# Fitting a nanobody to the PH domain of secG

Nonpolar side chains gain from being covered, but an exposed backbone group gives up its hydrogen bonds to water when buried and needs a new partner. A binder faced both demands on the PH domain of *Dictyostelium discoideum* secG (Ankyrin repeat, PH and SEC7 domain containing protein), where largely nonpolar strands lie beside polar loops.

Target sequence: HVEKKGWLTKQGGRIKTWKKRWFILTANCLLYYKTPQDHEPCGIIPLENVVVTIDPQKKFCFMLHSSQEQMKACKLNSDGTLVQANHAAYFIAAANMAEMDSWVQSIKSNIH

Starting nanobody: EVQLVESGGGLVQAGGSLRLSCVASGIGANVNGMAWYRQPPGNERDWVATIVYGVPFYADSVKGRFTVSRDNAKNTLYLQMNSLEPEDTATYYCWDNIRKIWGQGTLVTVSS

The two are predicted to dock like this:
Amino acid sequence: HVEKKGWLTKQGGRIKTWKKRWFILTANCLLYYKTPQDHEPCGIIPLENVVVTIDPQKKFCFMLHSSQEQMKACKLNSDGTLVQANHAAYFIAAANMAEMDSWVQSIKSNIH
Amino acid sequence: EVQLVESGGGLVQAGGSLRLSCVASGIGANVNGMAWYRQPPGNERDWVATIVYGVPFYADSVKGRFTVSRDNAKNTLYLQMNSLEPEDTATYYCWDNIRKIWGQGTLVTVSS
């Protein structure tokens, strides 16, 4: 059940460059893909215990992090196995203020 | 100790349907990060479906025919199998990706 979808940019994990990703918001998690046609997400970010913070150092950027120190994000492999993601936080930027506000509000409304 | 027990297997004619259940029991049991695999006679286990944070993912061979779901209150994982084909004949196993444990399996035989 997709509640919001669209392109955003995300800071890479190891190499801190910004990469375009297709994001899908569901009731329970935020998924991101390289393209809308991909069936396997690059990452799966659960919304449980997630905190959303506006990042002032980059325009239209928000940060996702866990209130419990570690993100429980994961990646699904092609053989169906799950691998724990190694990100402490996710930095995500929108194209403009209105888009950022819309995403942040939608994400917050699905945090339990 | 957590145990996984599958049920619902049996003999069914091609085109038919079956619903498999996997009950997770024991202290700390839950059905998050769970998957179905199957092992055809004389072959290796193949991935069927994974559900993580409420989001289902499927192998291409079963997409559109099988539905994975869960009932958190009952600690039960389900696999609804429709439009069954003889190639779906296998022992079906549930897998807990967090605890790295397998169930005992339930045999599904699809006759032509």

All structures and outcomes here came from prediction, and none from experiment. Residues are numbered sequentially along each chain, without an antibody numbering scheme.

At the start, the binder's CDR2 supplied much of the nonpolar contact: Val52 met target Ile44 and Leu82, Tyr53 met Cys29 and Pro46, and Phe57 met Pro41, Ile44 and Leu76. Binder Tyr37, Thr50 and Asn97 hydrogen-bonded to the target backbone at Asp79, Gly80 and Leu82, respectively. Each design was made from, and compared with, the best so far, called the parent.

## Design 1: V52W + Y53W + V55W

Three tryptophans in CDR2 were strongly disfavored by the calculation. Binder Val52 and Tyr53 had rested against the target's strands, while Val55 only grazed Thr26 and Leu31. The mutant could not be placed reliably. So much bulk may have crowded the loop, though no single mutation could be blamed.

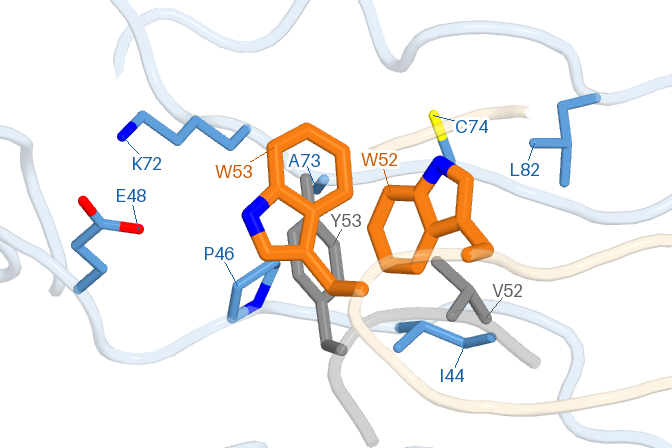
Y53W and V52W near target Ile44, Pro46 and Leu82, with old side chains gray, new ones orange and target residues blue. Each close-up shows one of several predicted models, with close polar atoms joined by dashes; a bond that most other predictions lack is treated as absent in the text.

## Design 2: V52T + Y53I + N97T

This combination was predicted to bind much more weakly, and its position on the target was uncertain. Thr52 brought a hydroxyl where valine had met target Ile44 and Leu82, Ile53 lacked the ring that had covered Pro46, and Thr97 replaced the CDR3 asparagine bonded to Leu82. Any of these could have contributed.

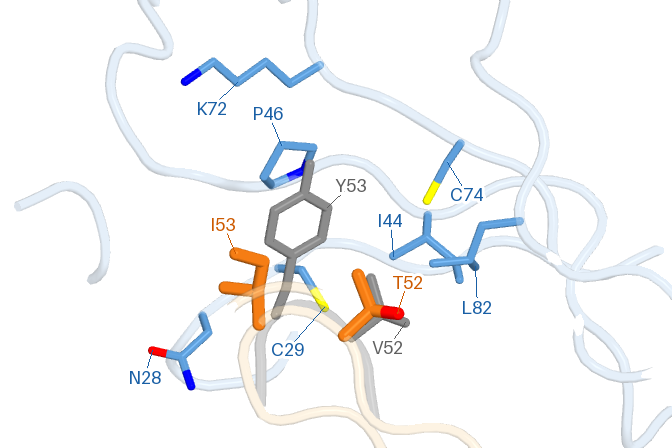
Y53I and V52T, laid onto the parent's pose, near target Cys29, Ile44, Pro46 and Leu82.

## Design 3: Y53S + F57I + N97L

Predicted affinity was about unchanged, and the parent was kept. The nanobody, however, docked differently. Its Ser53 brushed target Cys74 and Leu82, Ile57 lay against Glu48, and Leu97 met Ala27 and Leu31. The tie therefore said little about how these side chains would suit the original arrangement.

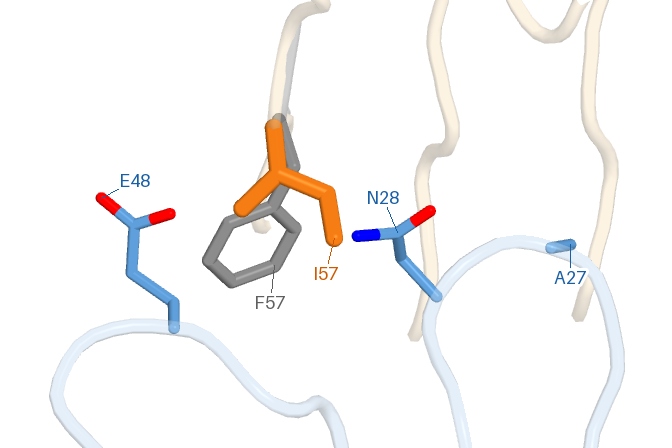
F57I, with the parent laid onto the new pose, near target Ala27, Asn28 and Glu48.

## Design 4: G54L

Leucine at this CDR2 position was expected to reduce affinity. Gly54 had made no lasting contact, whereas Leu54 reached target Asn28, and neighboring binder Tyr53 traded Cys29 for Glu48. Pairing nonpolar groups with polar partners may have been a poor exchange, or the loop may have needed glycine's flexibility.

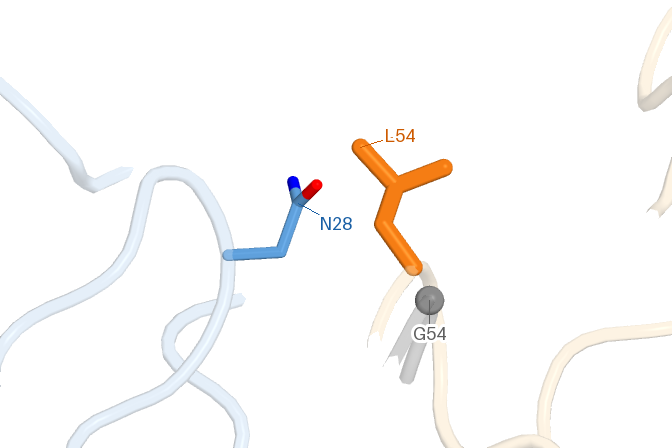
G54L beside target Asn28.

## Design 5: Y53V + G54F + F57I

The calculation heavily disfavored this trio and found no dependable binding arrangement. The mutations removed the binder rings that had met target Cys29, Pro46, Pro41 and Leu76, and again replaced Gly54. A new ring at 54 apparently could not compensate.

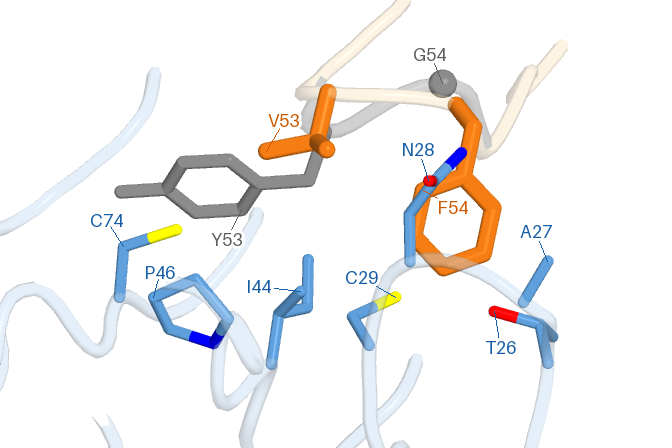
Y53V and G54F, laid onto the parent's pose, near target Asn28, Cys29 and Pro46.

## Design 6: I98F

With phenylalanine at this CDR3 position, the nanobody was predicted to bind more tightly. Ile98 had no persistent partner, but Phe98 lay against target Leu82. The longer, flat side chain probably covered nonpolar surface that isoleucine missed. This design became the parent.

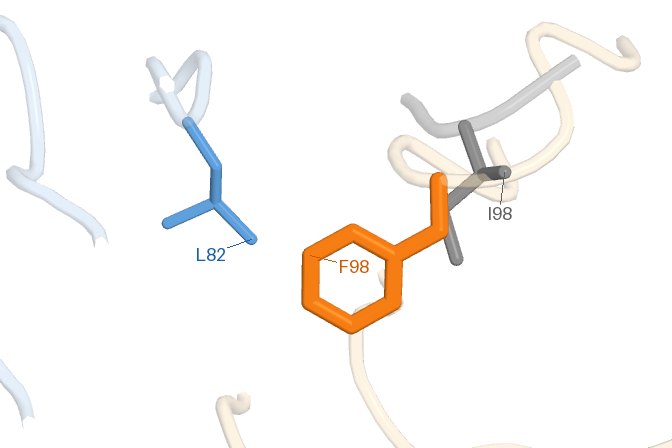
I98F beside target Leu82.

## Design 7: V52W + F57I + N97D

These mutations were expected to reduce affinity sharply. The parent's Val52 and Phe57 had shared target Ile44, and its Asn97 touched Thr81 and bonded to the Leu82 backbone. The mutant had no trustworthy placement. Crowding at 52, lost coverage at 57 and a buried charge at 97 were all plausible causes.

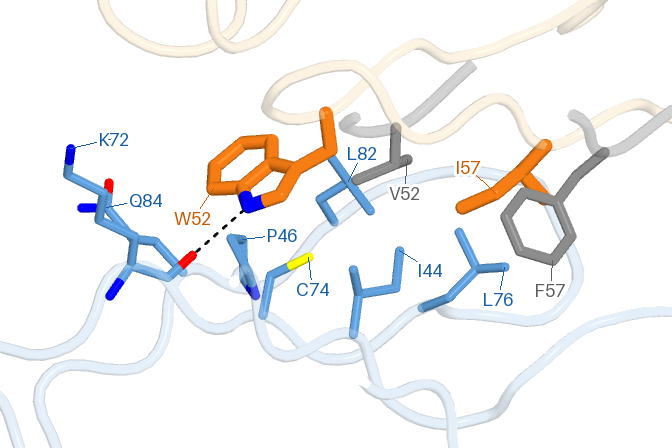
V52W and F57I near target Ile44, Leu76 and Leu82.

## Design 8: F57W

This single CDR2 mutation was strongly disfavored by the calculation. Phe57 had sat against target Pro41, Ile44 and Leu76, and with tryptophan the complex could no longer be modelled with confidence. Since both side chains are aromatic, the result suggested that size and shape mattered here.

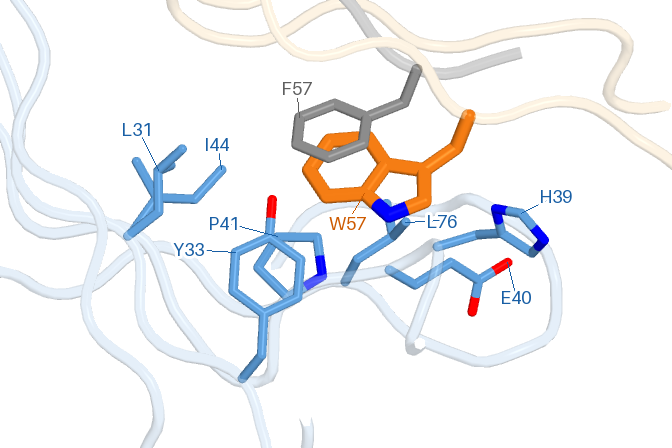
F57W near target Pro41, Ile44 and Leu76.

## Design 9: F57R + F98Y

The pair was predicted to bind far more weakly, with no well-defined complex. Arg57 brought a charge to the position facing target Pro41, Ile44 and Leu76, while Tyr98 added a hydroxyl to the ring that had met Leu82. Shielding either group from water could be costly.

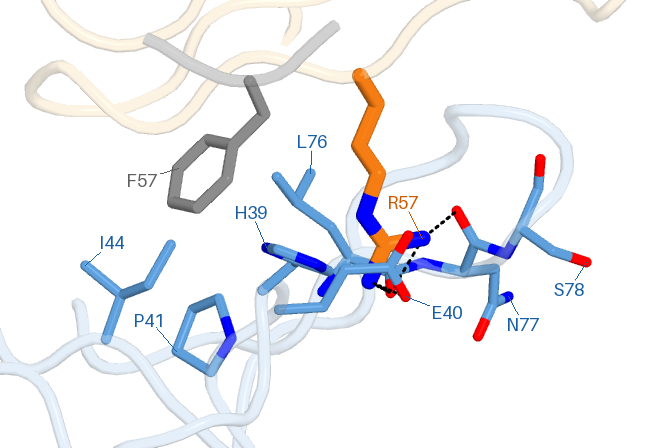
F57R near target Pro41, Ile44 and Leu76.

## Design 10: G33A + V52M + Y53N

Together, these mutations were expected to reduce affinity. In CDR1, Ala33 only skimmed target Leu82, as glycine had. Met52 kept valine's partners and added Pro46 and Cys74. Asn53 kept Cys29 and made a backbone hydrogen bond with Asn28 but gave up Pro46, and binder Asn97 lost Thr81. The new contacts perhaps failed to repay the missing ring at 53.

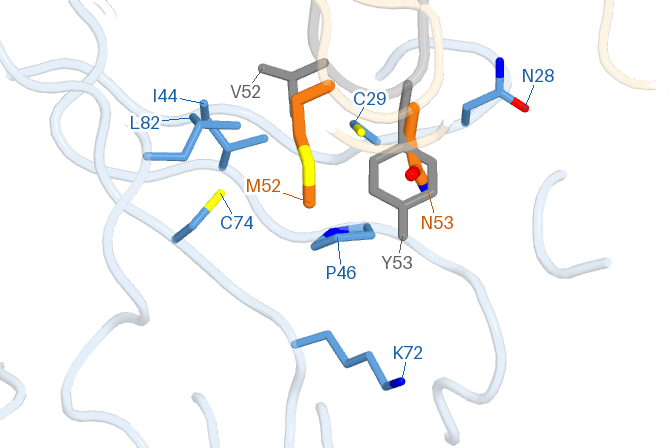
V52M and Y53N near target Asn28, Cys29, Pro46 and Cys74.

## Design 11: V55Y + F98T

The calculation was essentially indifferent to this pair, so the parent stayed. Tyr55 extended valine's contact with target Leu31 to Thr26, while Thr98 let go of Leu82. Binder Tyr53 gained Ile44 and a hydrogen bond to the Lys72 backbone, but Val52 lost Ile44 and Asn97 lost Thr81. Gains and losses may have canceled.

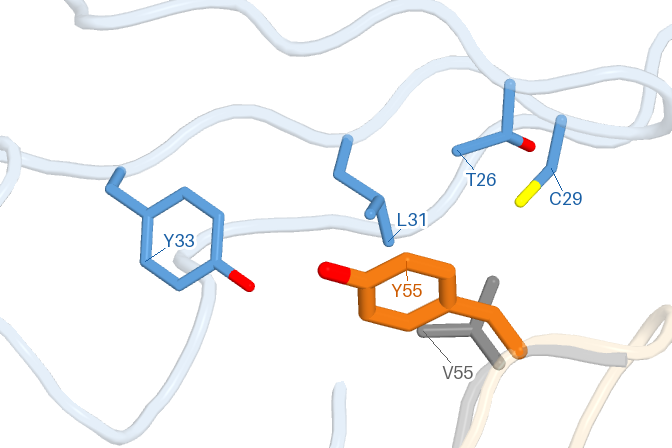
V55Y near target Thr26 and Leu31.

## Design 12: Y53W + N97G

This pair was favored by the calculation and became the parent. Trp53 kept target Cys29 and Pro46 and spread onto Ile44, Lys72, Ala73 and Cys74. Gly97 surrendered asparagine's Thr81 contact and its hydrogen bond to Leu82. Meanwhile, binder Phe98 reached Cys74 and Gln84, and framework Tyr37 bonded to the Thr81 backbone.

The broad indole plausibly covered more surface while glycine let CDR3 settle closer, although neither was tested alone. Design 1 had also contained Trp53, which pointed to its companions there as the likely trouble.

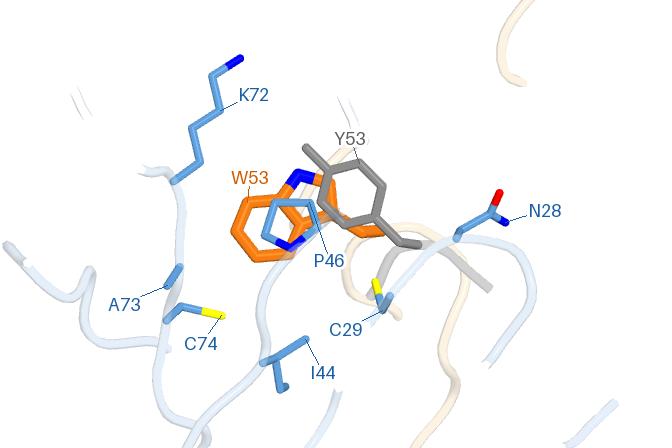
Y53W near target Cys29, Ile44, Pro46, Lys72, Ala73 and Cys74.

## Design 13: W53G + F98I + K100R

Much weaker binding was predicted, and the docking became unreliable. Gly53 removed the indole and its broad footprint, Ile98 replaced the ring against target Cys74, Leu82 and Gln84, and Arg100 replaced a CDR3 lysine bonded to the Leu82 backbone. Losing both rings was the likeliest explanation.

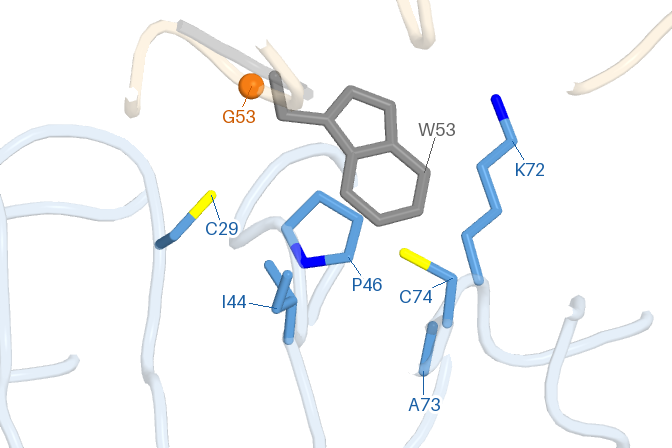
W53G, laid onto the parent's pose, near target Ile44, Pro46 and Cys74.

## Design 14: F57H + F98Y

These mutations were expected to reduce affinity greatly, and no convincing complex emerged. Both kept a ring but made it more polar, His57 where phenylalanine had faced target Pro41, Ile44 and Leu76, and Tyr98 where it had faced Cys74, Leu82 and Gln84. As in design 9, Tyr98 accompanied a mutation at 57, so its own effect remained unknown.

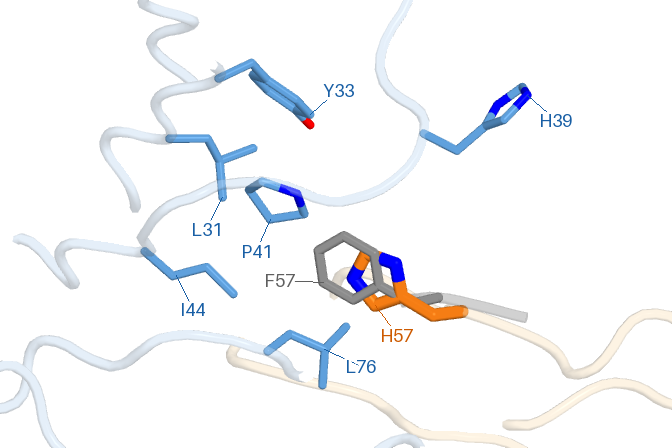
F57H near target Pro41, Ile44 and Leu76.

## Design 15: W53F + G97N

The calculation disfavored this pair by a wide margin. Phe53 held only target Cys29 and Pro46. Asn97 recovered Thr81 and its hydrogen bond to Leu82, but binder Phe98 lost Cys74 and Gln84. This largely reversed design 12 and suggested that the broader ring contacts were worth more than the restored bond.

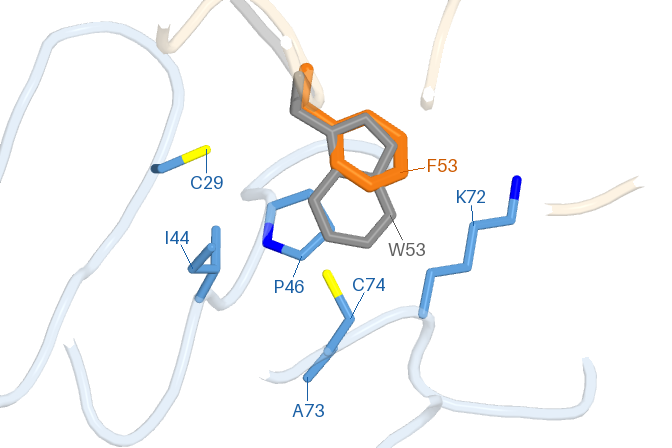
W53F near target Cys29, Pro46 and Cys74.

## Design 16: N32D + V55E + R99K

This design was predicted to bind more tightly and replaced the parent. In CDR2, Glu55 kept valine's contact with target Cys29 and also lay against Thr26, forming a hydrogen bond that a carboxylate can accept and valine cannot. Positions 32 in CDR1 and 99 in CDR3 had no stable target contact before or after. Glu55 was thus the most evident contributor, but it was not isolated.

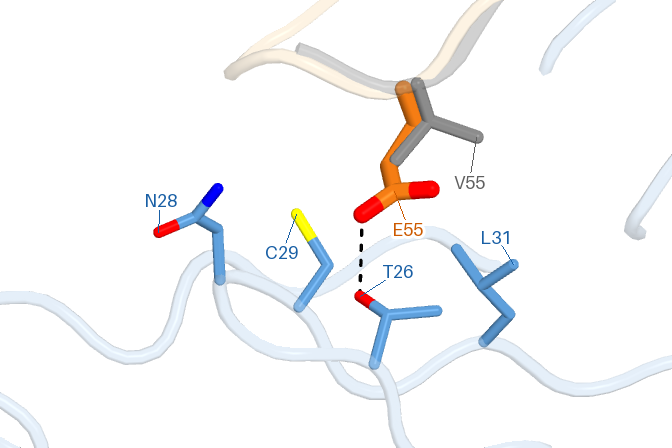
V55E near target Thr26 and Cys29.

## What this target wants from a binder

Design 16 was the best overall, carrying N32D + Y53W + V55E + N97G + I98F + R99K. Its interface was confidently modelled, and it was predicted to bind far more tightly than the starting nanobody.

Final nanobody: EVQLVESGGGLVQAGGSLRLSCVASGIGANVDGMAWYRQPPGNERDWVATIVWGEPFYADSVKGRFTVSRDNAKNTLYLQMNSLEPEDTATYYCWDGFKKIWGQGTLVTVSS

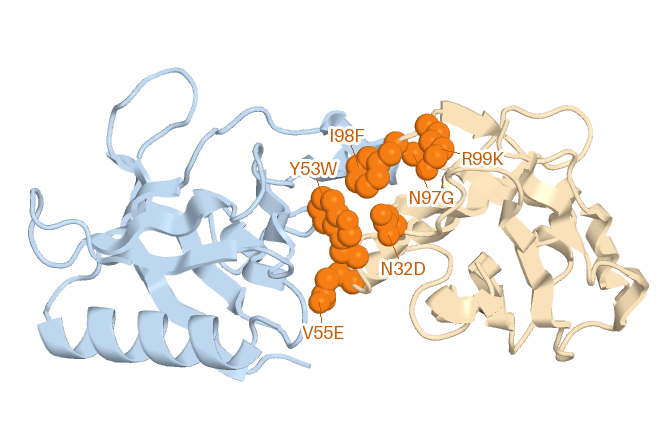
The final complex, with the target pale blue, the binder pale orange and side chains that differ from the start as orange spheres.

The predictions favored three binder rings on largely nonpolar surface: Trp53 across target Ile44, Pro46 and Lys72 to Cys74; Phe57 against Pro41, Ile44 and Leu76; and Phe98 against Cys74, Leu82 and Gln84. The best design paired these with compact Val52, glycine at 54 and 97, and a hydrogen-bond acceptor, Glu55, facing target Thr26.

Along the target stretch from Asp79 to Leu82, binder Tyr37, Thr50 and Lys100 supplied backbone hydrogen bonds, with Trp47 and Trp95 lying alongside. These residues belonged to the favored interface, though their individual importance was not established.

The predictions argued against tryptophan at 57 and leucine at 54, each tested alone. Combined mutations also cautioned against polar side chains at 57, tryptophan at 52 and shrinking the ring at 53. No design that replaced Phe57 kept a reliable model of the original binding arrangement.